Reshaping a nanobody against a PIN family toxin

The starting design is a nanobody of 112 residues that, when modelled, settles into no reliable position on its target, a putative PIN family toxin from a toxin-antitoxin system of Persicitalea jodogahamensis.

Target sequence: MVIILDTNVLLSALFFKSGLSAAVLNYAILGNEPITSEWLLTEFHTKLNSPAFRKKNRNYHFDEETISRITDFTRHAFKLLTPDNPLPTLCRDPDDNNVLQLAEYGQAHYLITGDKDLLILKNFGSCQIVSPRSFAQLVGIIQ

Starting nanobody: EVQLVESGGGLVQAGGSLRLSCVASGITLSDTGLAWYRQPPGNERDWVATIFREITFYADSVKGRFTVSRDNAKNTLYLQMNSLEPEDTATYYCWDFGSGIWGQGTLVTVSS

Predicted starting complex, target first:
């Protein structure tokens, strides 16, 4: 399956002690085709560098080199696409519309997000918009 | 003081296997993300694989041939390398995301 993890799901899987997001990410990588874009990688890099994220993860020493290394392995672990389709205008947050652009361009089967503004859509074309918990139930990671 | 020490490198024929180890002190490996990088002769360090908790990531060039794992009781990171190719020739480093510390490296040479 072609799968998108939004930035917050990816951050939760890598750095928060939530086994659910971690299991979802592992499922996406080992048996599926996780996709990303330069826009999504830039958002990930920006959030890693944010004061709010550093405050929450004080046991990590996130200098610029470390943030770049984390971003680089993410760039290599996912299939990088360069969307050239029109940007959707369904969401008030422009960042959410960029994720929908990737979903359409990449013909994603799933967009995995905790964002309620995206989840309320339920789908975008053939792409299903699901929470990490709903996805984990669907694919049999949890009951 | 955080220290990372790689071992297990050497000379191997193409198609062969090696297992690298990275022993950590001054950190607890279960609490951090860890990666393997490699530096081919005359080139920059390239990302190889990452482990964070139960999650593993691999560069496309090594998927299906290399396996990263961790033994928390021994505070040790492993890289199992199978079906080695001459292009895998490099100095291999472990990297700790939390401290930003590199190991000293272990040389792997794959001859044709």
């Amino acid at each position: 399956m072609v799968i998108i993890l939004d930035t917050n799901v990816l951050l939760s899987a890598l750095f928060f002690k939530s086994g659910l997001s971690a299991a979802v990410l592992n499922y996406a990588i080992l048996g599926n085709e996780p996709i990303t874009s330069e826009w999504l990688l830039t958002e990930f890099h920006t959030k890693l560098n944010s004061p709010a994220f550093r405050k929450k993860n004080r046991n990590y020493h996130f200098d610029e080199e470390t943030i770049s290394r984390i971003t680089d392995f993410t760039r290599h672990a996912f299939k990088l696409l360069t969307p050239d389709n029109p940007l959707p205008t369904l969401c008030r947050d422009p960042d959410d519309n960029n994720v929908l652009q990737l979903a359409e361009y990449g013909q994603a089967h799933y967009l995995i997000t905790g964002d309620k503004d995206l989840l309320i859509l339920k789908n975008f074309g053939s792409c299903q918009i699901v929470s990490p918990r709903s996805f984990a139930q669907l694919v049999g990671i949890i009951q | 003081e955080v220290q990372l020490v790689e071992s297990g490198g050497g000379l191997v024929q193409a198609g062969g296997s090696l297992r690298l180890s990275c022993v950590a002190s001054g950190i607890t490996l279960s609490d951090t993300g860890l990666a393997w990088y490699r530096q081919p002769p005359g080139n920059e360090r390239d990302w190889v694989a990452t482990i964070f908790r139960e999650i593993t990531f691999y560069a496309d060039s090594v998927k299906g041939r290399f396996t990263v794992s961790r033994d928390n009781a021994k505070n040790t990171l492993y890289l199992q390398m199978n079906s080695l190719e001459p292009e895998d020739t490099a100095t291999y480093y472990c990297w700790d995301f939390g401290s930003g510390i590199w190991g000293q490296g272990t040389l792997v040479t794959v001859s044709s």

Every gain, loss and tie described here is a computational estimate, as is every structure; nothing is measured. Residues are numbered sequentially along each chain, not by an antibody scheme. Each trial changes the best nanobody so far, the incumbent, and is compared with it.

Does Ile55Ala/Gly98His enhance affinity, reduce it or leave it alone? It enhances predicted affinity, and this design becomes the incumbent. The nanobody now has a defined position. Ala55 in CDR2 rests against the target's helical Ile29 and Leu30, while His98 in CDR3 hydrogen-bonds to the backbone of target Leu14 and lies against target Phe15 and Tyr60. Histidine offers a ring and polar atoms that glycine lacks, and alanine may let CDR2 sit closer, but their contributions cannot be separated.

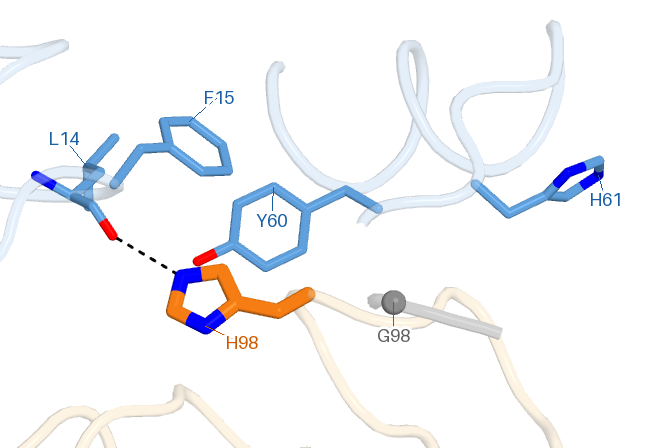
Gly98His, with the old residue in gray, the new one in orange, and target Leu14, Phe15, Tyr60 and His61 in blue. In every panel, a dashed line is a polar contact in that particular model; the text follows the consensus of the predictions, so the two can differ.

If Phe52Asn/Ser99Val were built, would it beat the incumbent? Probably not; it is predicted to fall far short. In the incumbent, Phe52 of CDR2 nestles among the target's Leu14, Leu25 and Phe73, whereas Ser99 of CDR3 only grazes target His61. The variant has no dependable placement. Putting a small polar amide into that greasy patch seems the likelier cause.

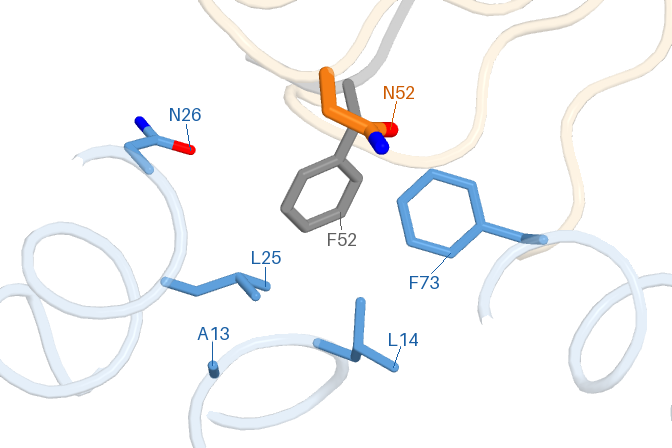
Phe52Asn, with the variant laid onto the earlier design's pose, beside target Leu14, Leu25 and Phe73.

Does binding go down after Arg53Gln/Phe97Leu? No, predicted binding stays about level, and the incumbent stays. In CDR2, Arg53's hydrogen bond to the backbone of target Ala13 gives way to one from Gln53 to target Asn26. In CDR3, Leu97 keeps phenylalanine's contacts with target Leu14, Ile70 and Phe73 but misses Phe15. Trading hydrogen bonds while keeping a hydrophobic side chain looks like an even exchange.

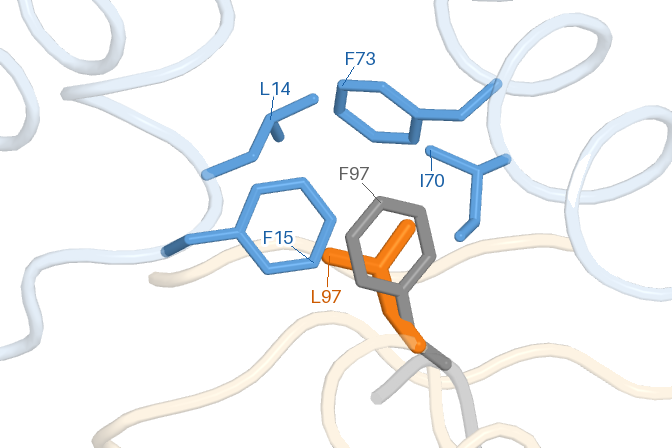
Phe97Leu among target Leu14, Phe15, Ile70 and Phe73.

Does Phe52Trp/Ala55Glu sacrifice binding strength? Yes, a great deal of predicted strength is lost, and neither change is kept. The nanobody no longer docks convincingly. Tryptophan may be too bulky for phenylalanine's place among target Leu14, Leu25 and Phe73, and glutamate brings a charge to where alanine meets the oily target residues Ile29 and Leu30. Either could be responsible.

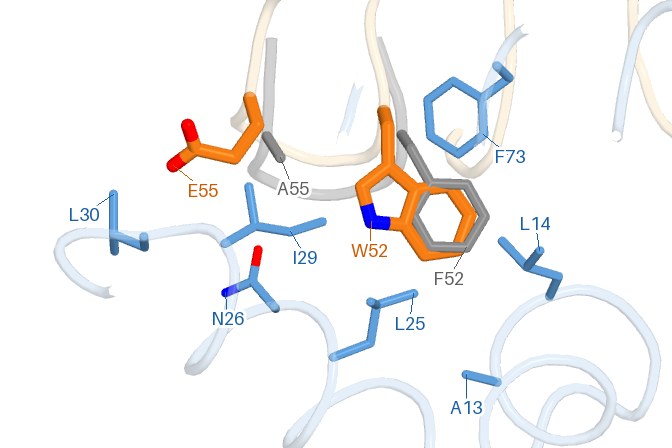
Phe52Trp/Ala55Glu with target Leu14, Leu25, Ile29, Leu30 and Phe73.

Is Arg53Phe/Ala55Ile/His98Gly/Gly100Ile good or bad for binding? Very bad, by prediction, so the incumbent holds. The side chains that hydrogen-bond to the target backbone at Ala13 and Leu14 are gone, and isoleucine adds bulk where CDR3's Gly100 skims target Thr66. Positions 55 and 98 also return to their starting residues, which may be why this variant, like the start, finds no settled position.

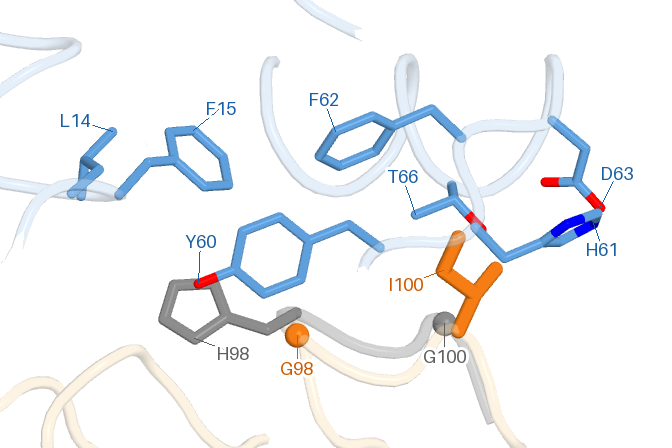
His98Gly/Gly100Ile, with the variant laid onto the earlier design's pose, near target Leu14, Phe15, Tyr60 and Thr66.

Is Leu34Met/Phe97Leu expected to increase affinity? No, little difference is expected, and the pair is not adopted. Position 34 in CDR1 makes no lasting target contact with either side chain. Leu97 holds target Leu14, Phe15 and Phe73 but lets go of Ile70, which the binder's Trp95 picks up, and binder His98 loses its hydrogen bond. Again, leucine seems an adequate substitute at 97.

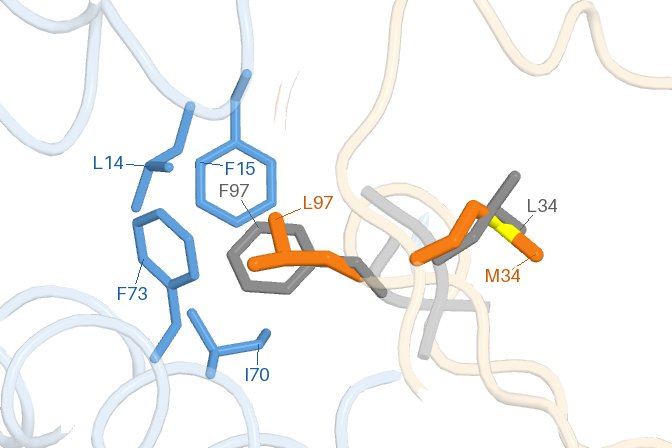
Leu34Met/Phe97Leu, shown with target Leu14, Phe15, Ile70 and Phe73.

Is Phe52Tyr/Gly100Glu affinity-enhancing, affinity-reducing or neutral? It is predicted to be affinity-reducing, and is set aside. Tyr52 keeps target Phe73 but trades Leu14 and Leu25 for Ile29 and a hydrogen bond to Asn26. Glu100 reaches target Tyr60 and Thr66 and bonds to the backbone of His61, while the binder's His98 loses its bond to target Leu14. With gains as well as losses, the contacts do not readily explain the decline.

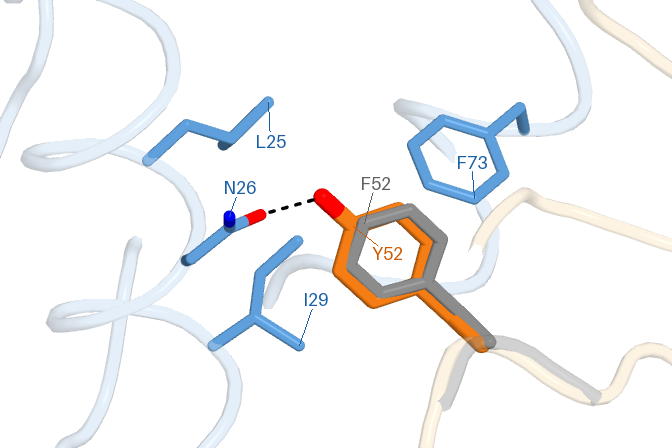
Phe52Tyr, with the old binder laid onto the new pose, beside target Leu25, Asn26, Ile29 and Phe73.

Would a Phe52Tyr/Ser99Glu variant outdo the incumbent? Most likely, yes: it is predicted to bind better and takes over. Tyr52 again hydrogen-bonds to target Asn26, this time keeping Leu25 along with Ile29 and Phe73. Glu99 has no consistent partner, but in the binder's framework Tyr37 gains a hydrogen bond to target Asp72, and Arg45 a salt bridge to target Glu65. The previous trial shares both the tyrosine and that salt bridge, so the difference appears to turn on where the glutamate goes.

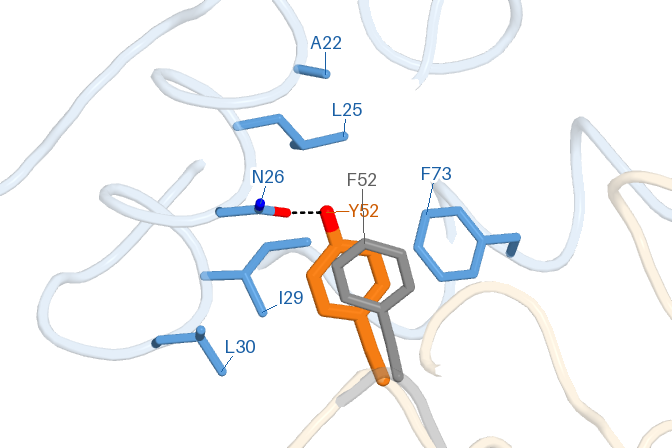
Phe52Tyr, with the old binder laid onto the new pose, among target Ala22, Leu25, Asn26, Ile29 and Phe73.

Does binding drop with Tyr52Phe/Arg53Gln/Phe57Leu/Phe97Leu? No, predicted binding rises instead, and all four changes carry forward. Phe52 gives up tyrosine's hydrogen bond but regains target Leu14 and adds Ala22. Gln53 lies against target Ala22 and Asn26, where arginine meets Asn26 and Leu30. Leu57 in CDR2 and Leu97 keep their predecessors' partners. The backbones of binder Glu54 and Ala55 now hydrogen-bond to target Asn26, suggesting a snugger CDR2 that outweighs the loss of the framework's new polar contacts.

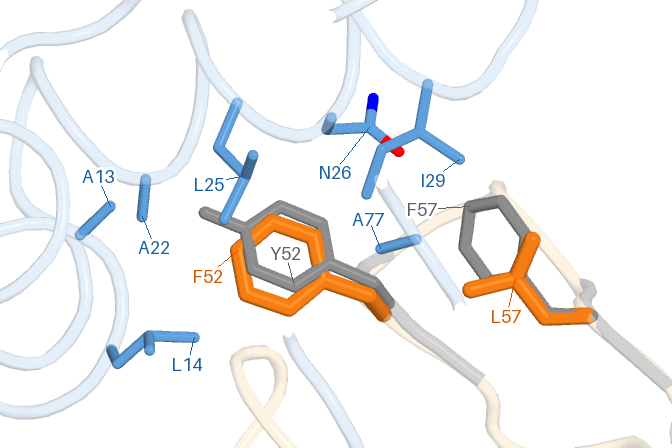
Tyr52Phe/Phe57Leu, with the old binder laid onto the new pose, near target Leu14, Ala22, Asn26, Ile29 and Ala77.

Does Thr32Asp/Thr50Val/Phe52Leu/His98Tyr cost binding strength? Yes, the predicted cost is large, and the incumbent remains. Its Thr32 in CDR1 hydrogen-bonds to the backbone of target Leu14, its Thr50 and Phe52 in CDR2 both touch target Phe73, and its His98 meets target Phe15 and Lys17. Disturbing all three loops leaves no trustworthy docking, and no single change can be blamed.

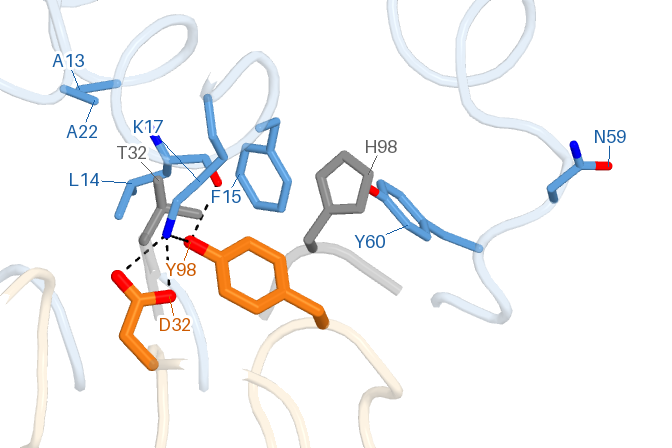
Thr32Asp/His98Tyr near target Leu14, Phe15, Lys17 and Tyr60.

Good or bad for binding: Thr50Asn/Leu97Phe? Bad, according to the prediction, so both are dropped. Asn50 still touches target Phe73, and Phe97 meets the same target Leu14, Phe15 and Ile70 as leucine, so the contacts offer no explanation. Because phenylalanine and leucine look interchangeable at 97 in earlier trials, suspicion leans toward Asn50.

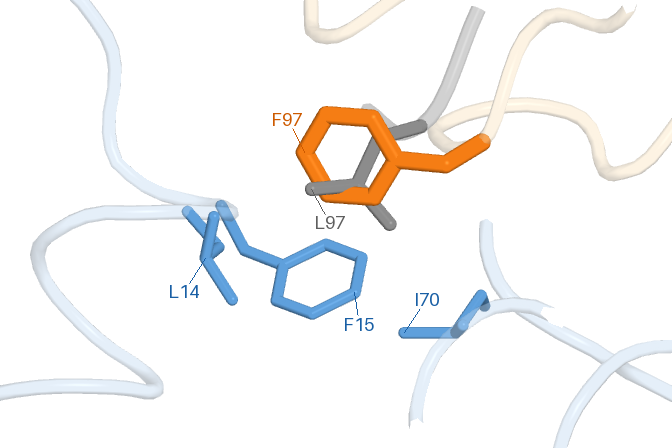
Leu97Phe beside target Leu14, Phe15 and Ile70.

Should Ala55Lys/Leu57Ile be expected to raise affinity? No, a large decrease is expected, and the incumbent is unchanged. Its Ala55 and Leu57 both lean on target Ile29, also reaching Leu30 and Ala77 respectively, but the variant cannot be placed with confidence. A long, charged lysine plausibly suits this hydrophobic spot poorly, though isoleucine's branching near the backbone could also interfere.

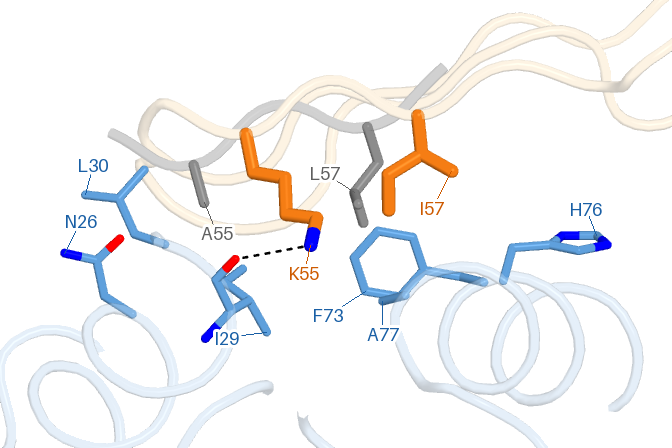
Ala55Lys/Leu57Ile with target Asn26, Ile29, Leu30 and Ala77.

Where does Leu57Trp/Trp95Tyr belong: enhancing, reducing or neutral? It sharply reduces predicted affinity and is discarded. Leu57 fits against target Ile29 and Ala77, and Trp95 of CDR3 covers target Arg69 and Ile70. With the first enlarged and the second shrunk, no clear binding position survives, perhaps through crowding, lost coverage or both.

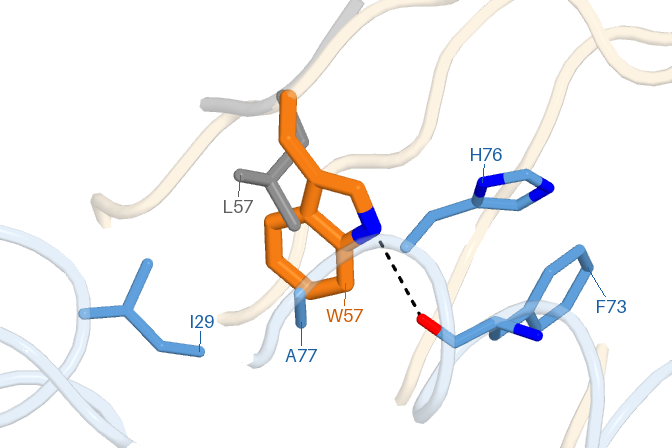
Leu57Trp near target Ile29, Phe73, His76 and Ala77.

Assuming Gln53Asn/His98Gly were made, would it bind better than the incumbent? Probably not; it falls short in the prediction and is not kept. The shorter Asn53 retains target Asn26 but no longer reaches Ala22. Gly98 merely brushes target Lys17 and Tyr60, whereas histidine presses against Phe15 and Lys17. Both changes remove contact surface, a likely reason for the decline.

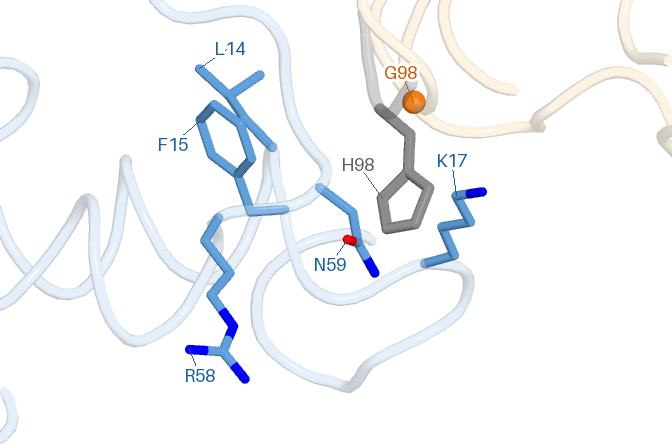
His98Gly beside target Leu14, Phe15 and Lys17.

After Thr50Val/Phe52Val/Glu54Ser/Glu99Leu, does binding go down? Yes, predicted binding falls steeply, and the incumbent stands. The variant lacks a credible position on the target. In the incumbent, Glu54 bonds to target Asn26 through its backbone, which serine also has, and Glu99 has no regular partner. That points tentatively to the valines, especially at 52, where a short side chain could hardly span target Leu14, Leu25 and Phe73.

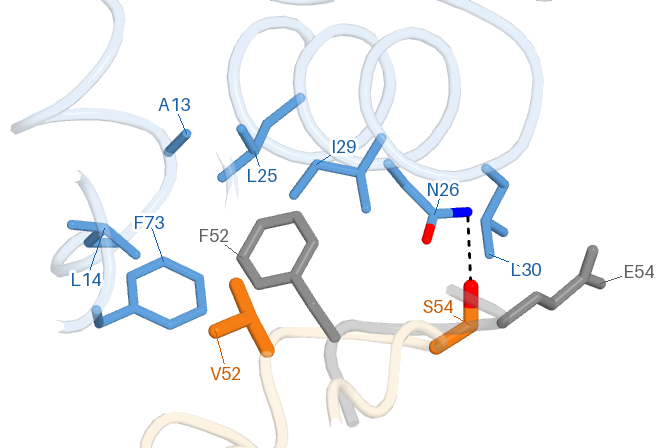
Phe52Val/Glu54Ser with target Leu14, Leu25, Asn26 and Phe73.

Is binding strength given up with Thr32Phe/Leu57Pro? Yes, a lot of it in the prediction, so neither change stays. The nanobody still docks, but Phe32 touches target Lys17 instead of bonding to the backbone of Leu14, and Pro57 keeps target Ala77 while losing Ile29. Phenylalanine lacks threonine's hydroxyl, and proline constrains the backbone, so both may contribute.

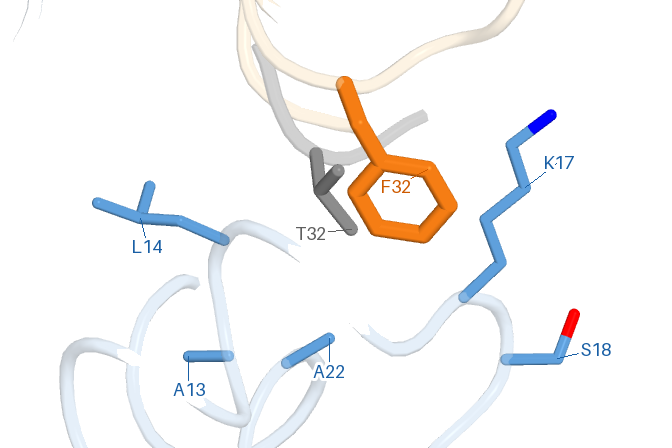
Thr32Phe near target Ala13, Leu14, Lys17 and Ser18.

Is Leu97Trp/Gly100Ser good or bad for binding? Good, by prediction, and it becomes the incumbent. Trp97 keeps target Leu14 and Ile70, exchanges Phe15 for Phe73, and hydrogen-bonds to the Leu14 backbone, something leucine's side chain cannot do. Ser100 turns glycine's faint touch on target Thr66 into a hydrogen bond. Either new bond could help, and the credit belongs to the pair.

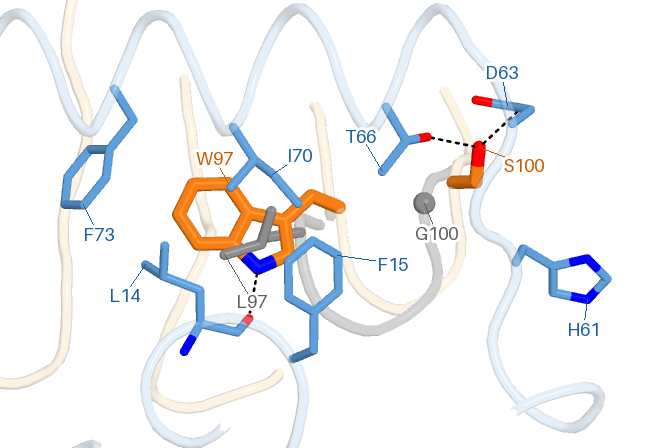
Leu97Trp/Gly100Ser among target Leu14, Phe15, Thr66, Ile70 and Phe73.

This design is the best overall, with a confidently modelled interface and far better predicted binding than the start. It carries Arg53Gln/Ile55Ala/Phe57Leu/Phe97Trp/Gly98His/Ser99Glu/Gly100Ser.

Final nanobody: EVQLVESGGGLVQAGGSLRLSCVASGITLSDTGLAWYRQPPGNERDWVATIFQEATLYADSVKGRFTVSRDNAKNTLYLQMNSLEPEDTATYYCWDWHESIWGQGTLVTVSS

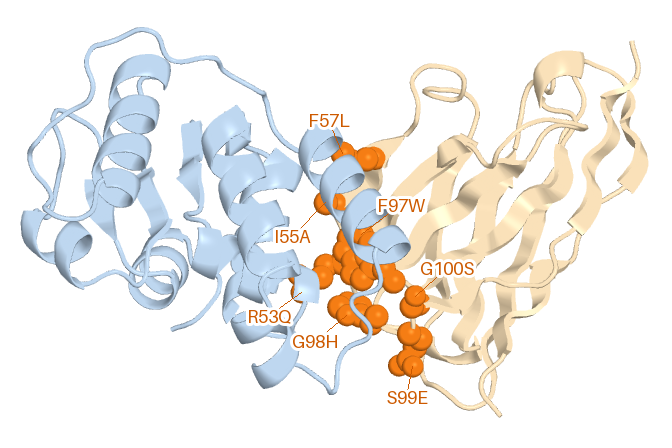
The whole final complex, with the target in pale blue, the binder in pale orange and side chains that differ from the start as orange spheres.

The predictions favor a binder that covers the target's hydrophobic patch of Leu14, Phe15, Leu25, Ile29, Ile70 and Phe73, with hydrogen bonds around it. Since every trial combines changes, preferences at single positions are inferences. In the binder's CDR2, they favor phenylalanine at 52, with tyrosine workable in some settings, alongside Thr50, Gln53, a small alanine at 55 and leucine at 57. This arrangement brings the loop's backbone within bonding reach of target Asn26.

In CDR3, they favor Trp95 against the target helix bearing Thr66 and Arg69, and a hydrophobic residue at 97, best as tryptophan paired with a small, polar Ser100. His98 supplies a ring against target Phe15 and Lys17, and Glu99 forms a salt bridge with that lysine in the final model. The binder's framework adds support, with Tyr37 and Trp102 against target Arg69 and Trp47 against target His76.

The binder changes to avoid are those seen only in designs predicted to bind less well: tryptophan or a non-aromatic residue at 52, bulk or charge at 55, isoleucine, tryptophan or proline at 57, isoleucine or glutamate at 100, and the replacements tried for Thr32, Thr50, Trp95 and His98.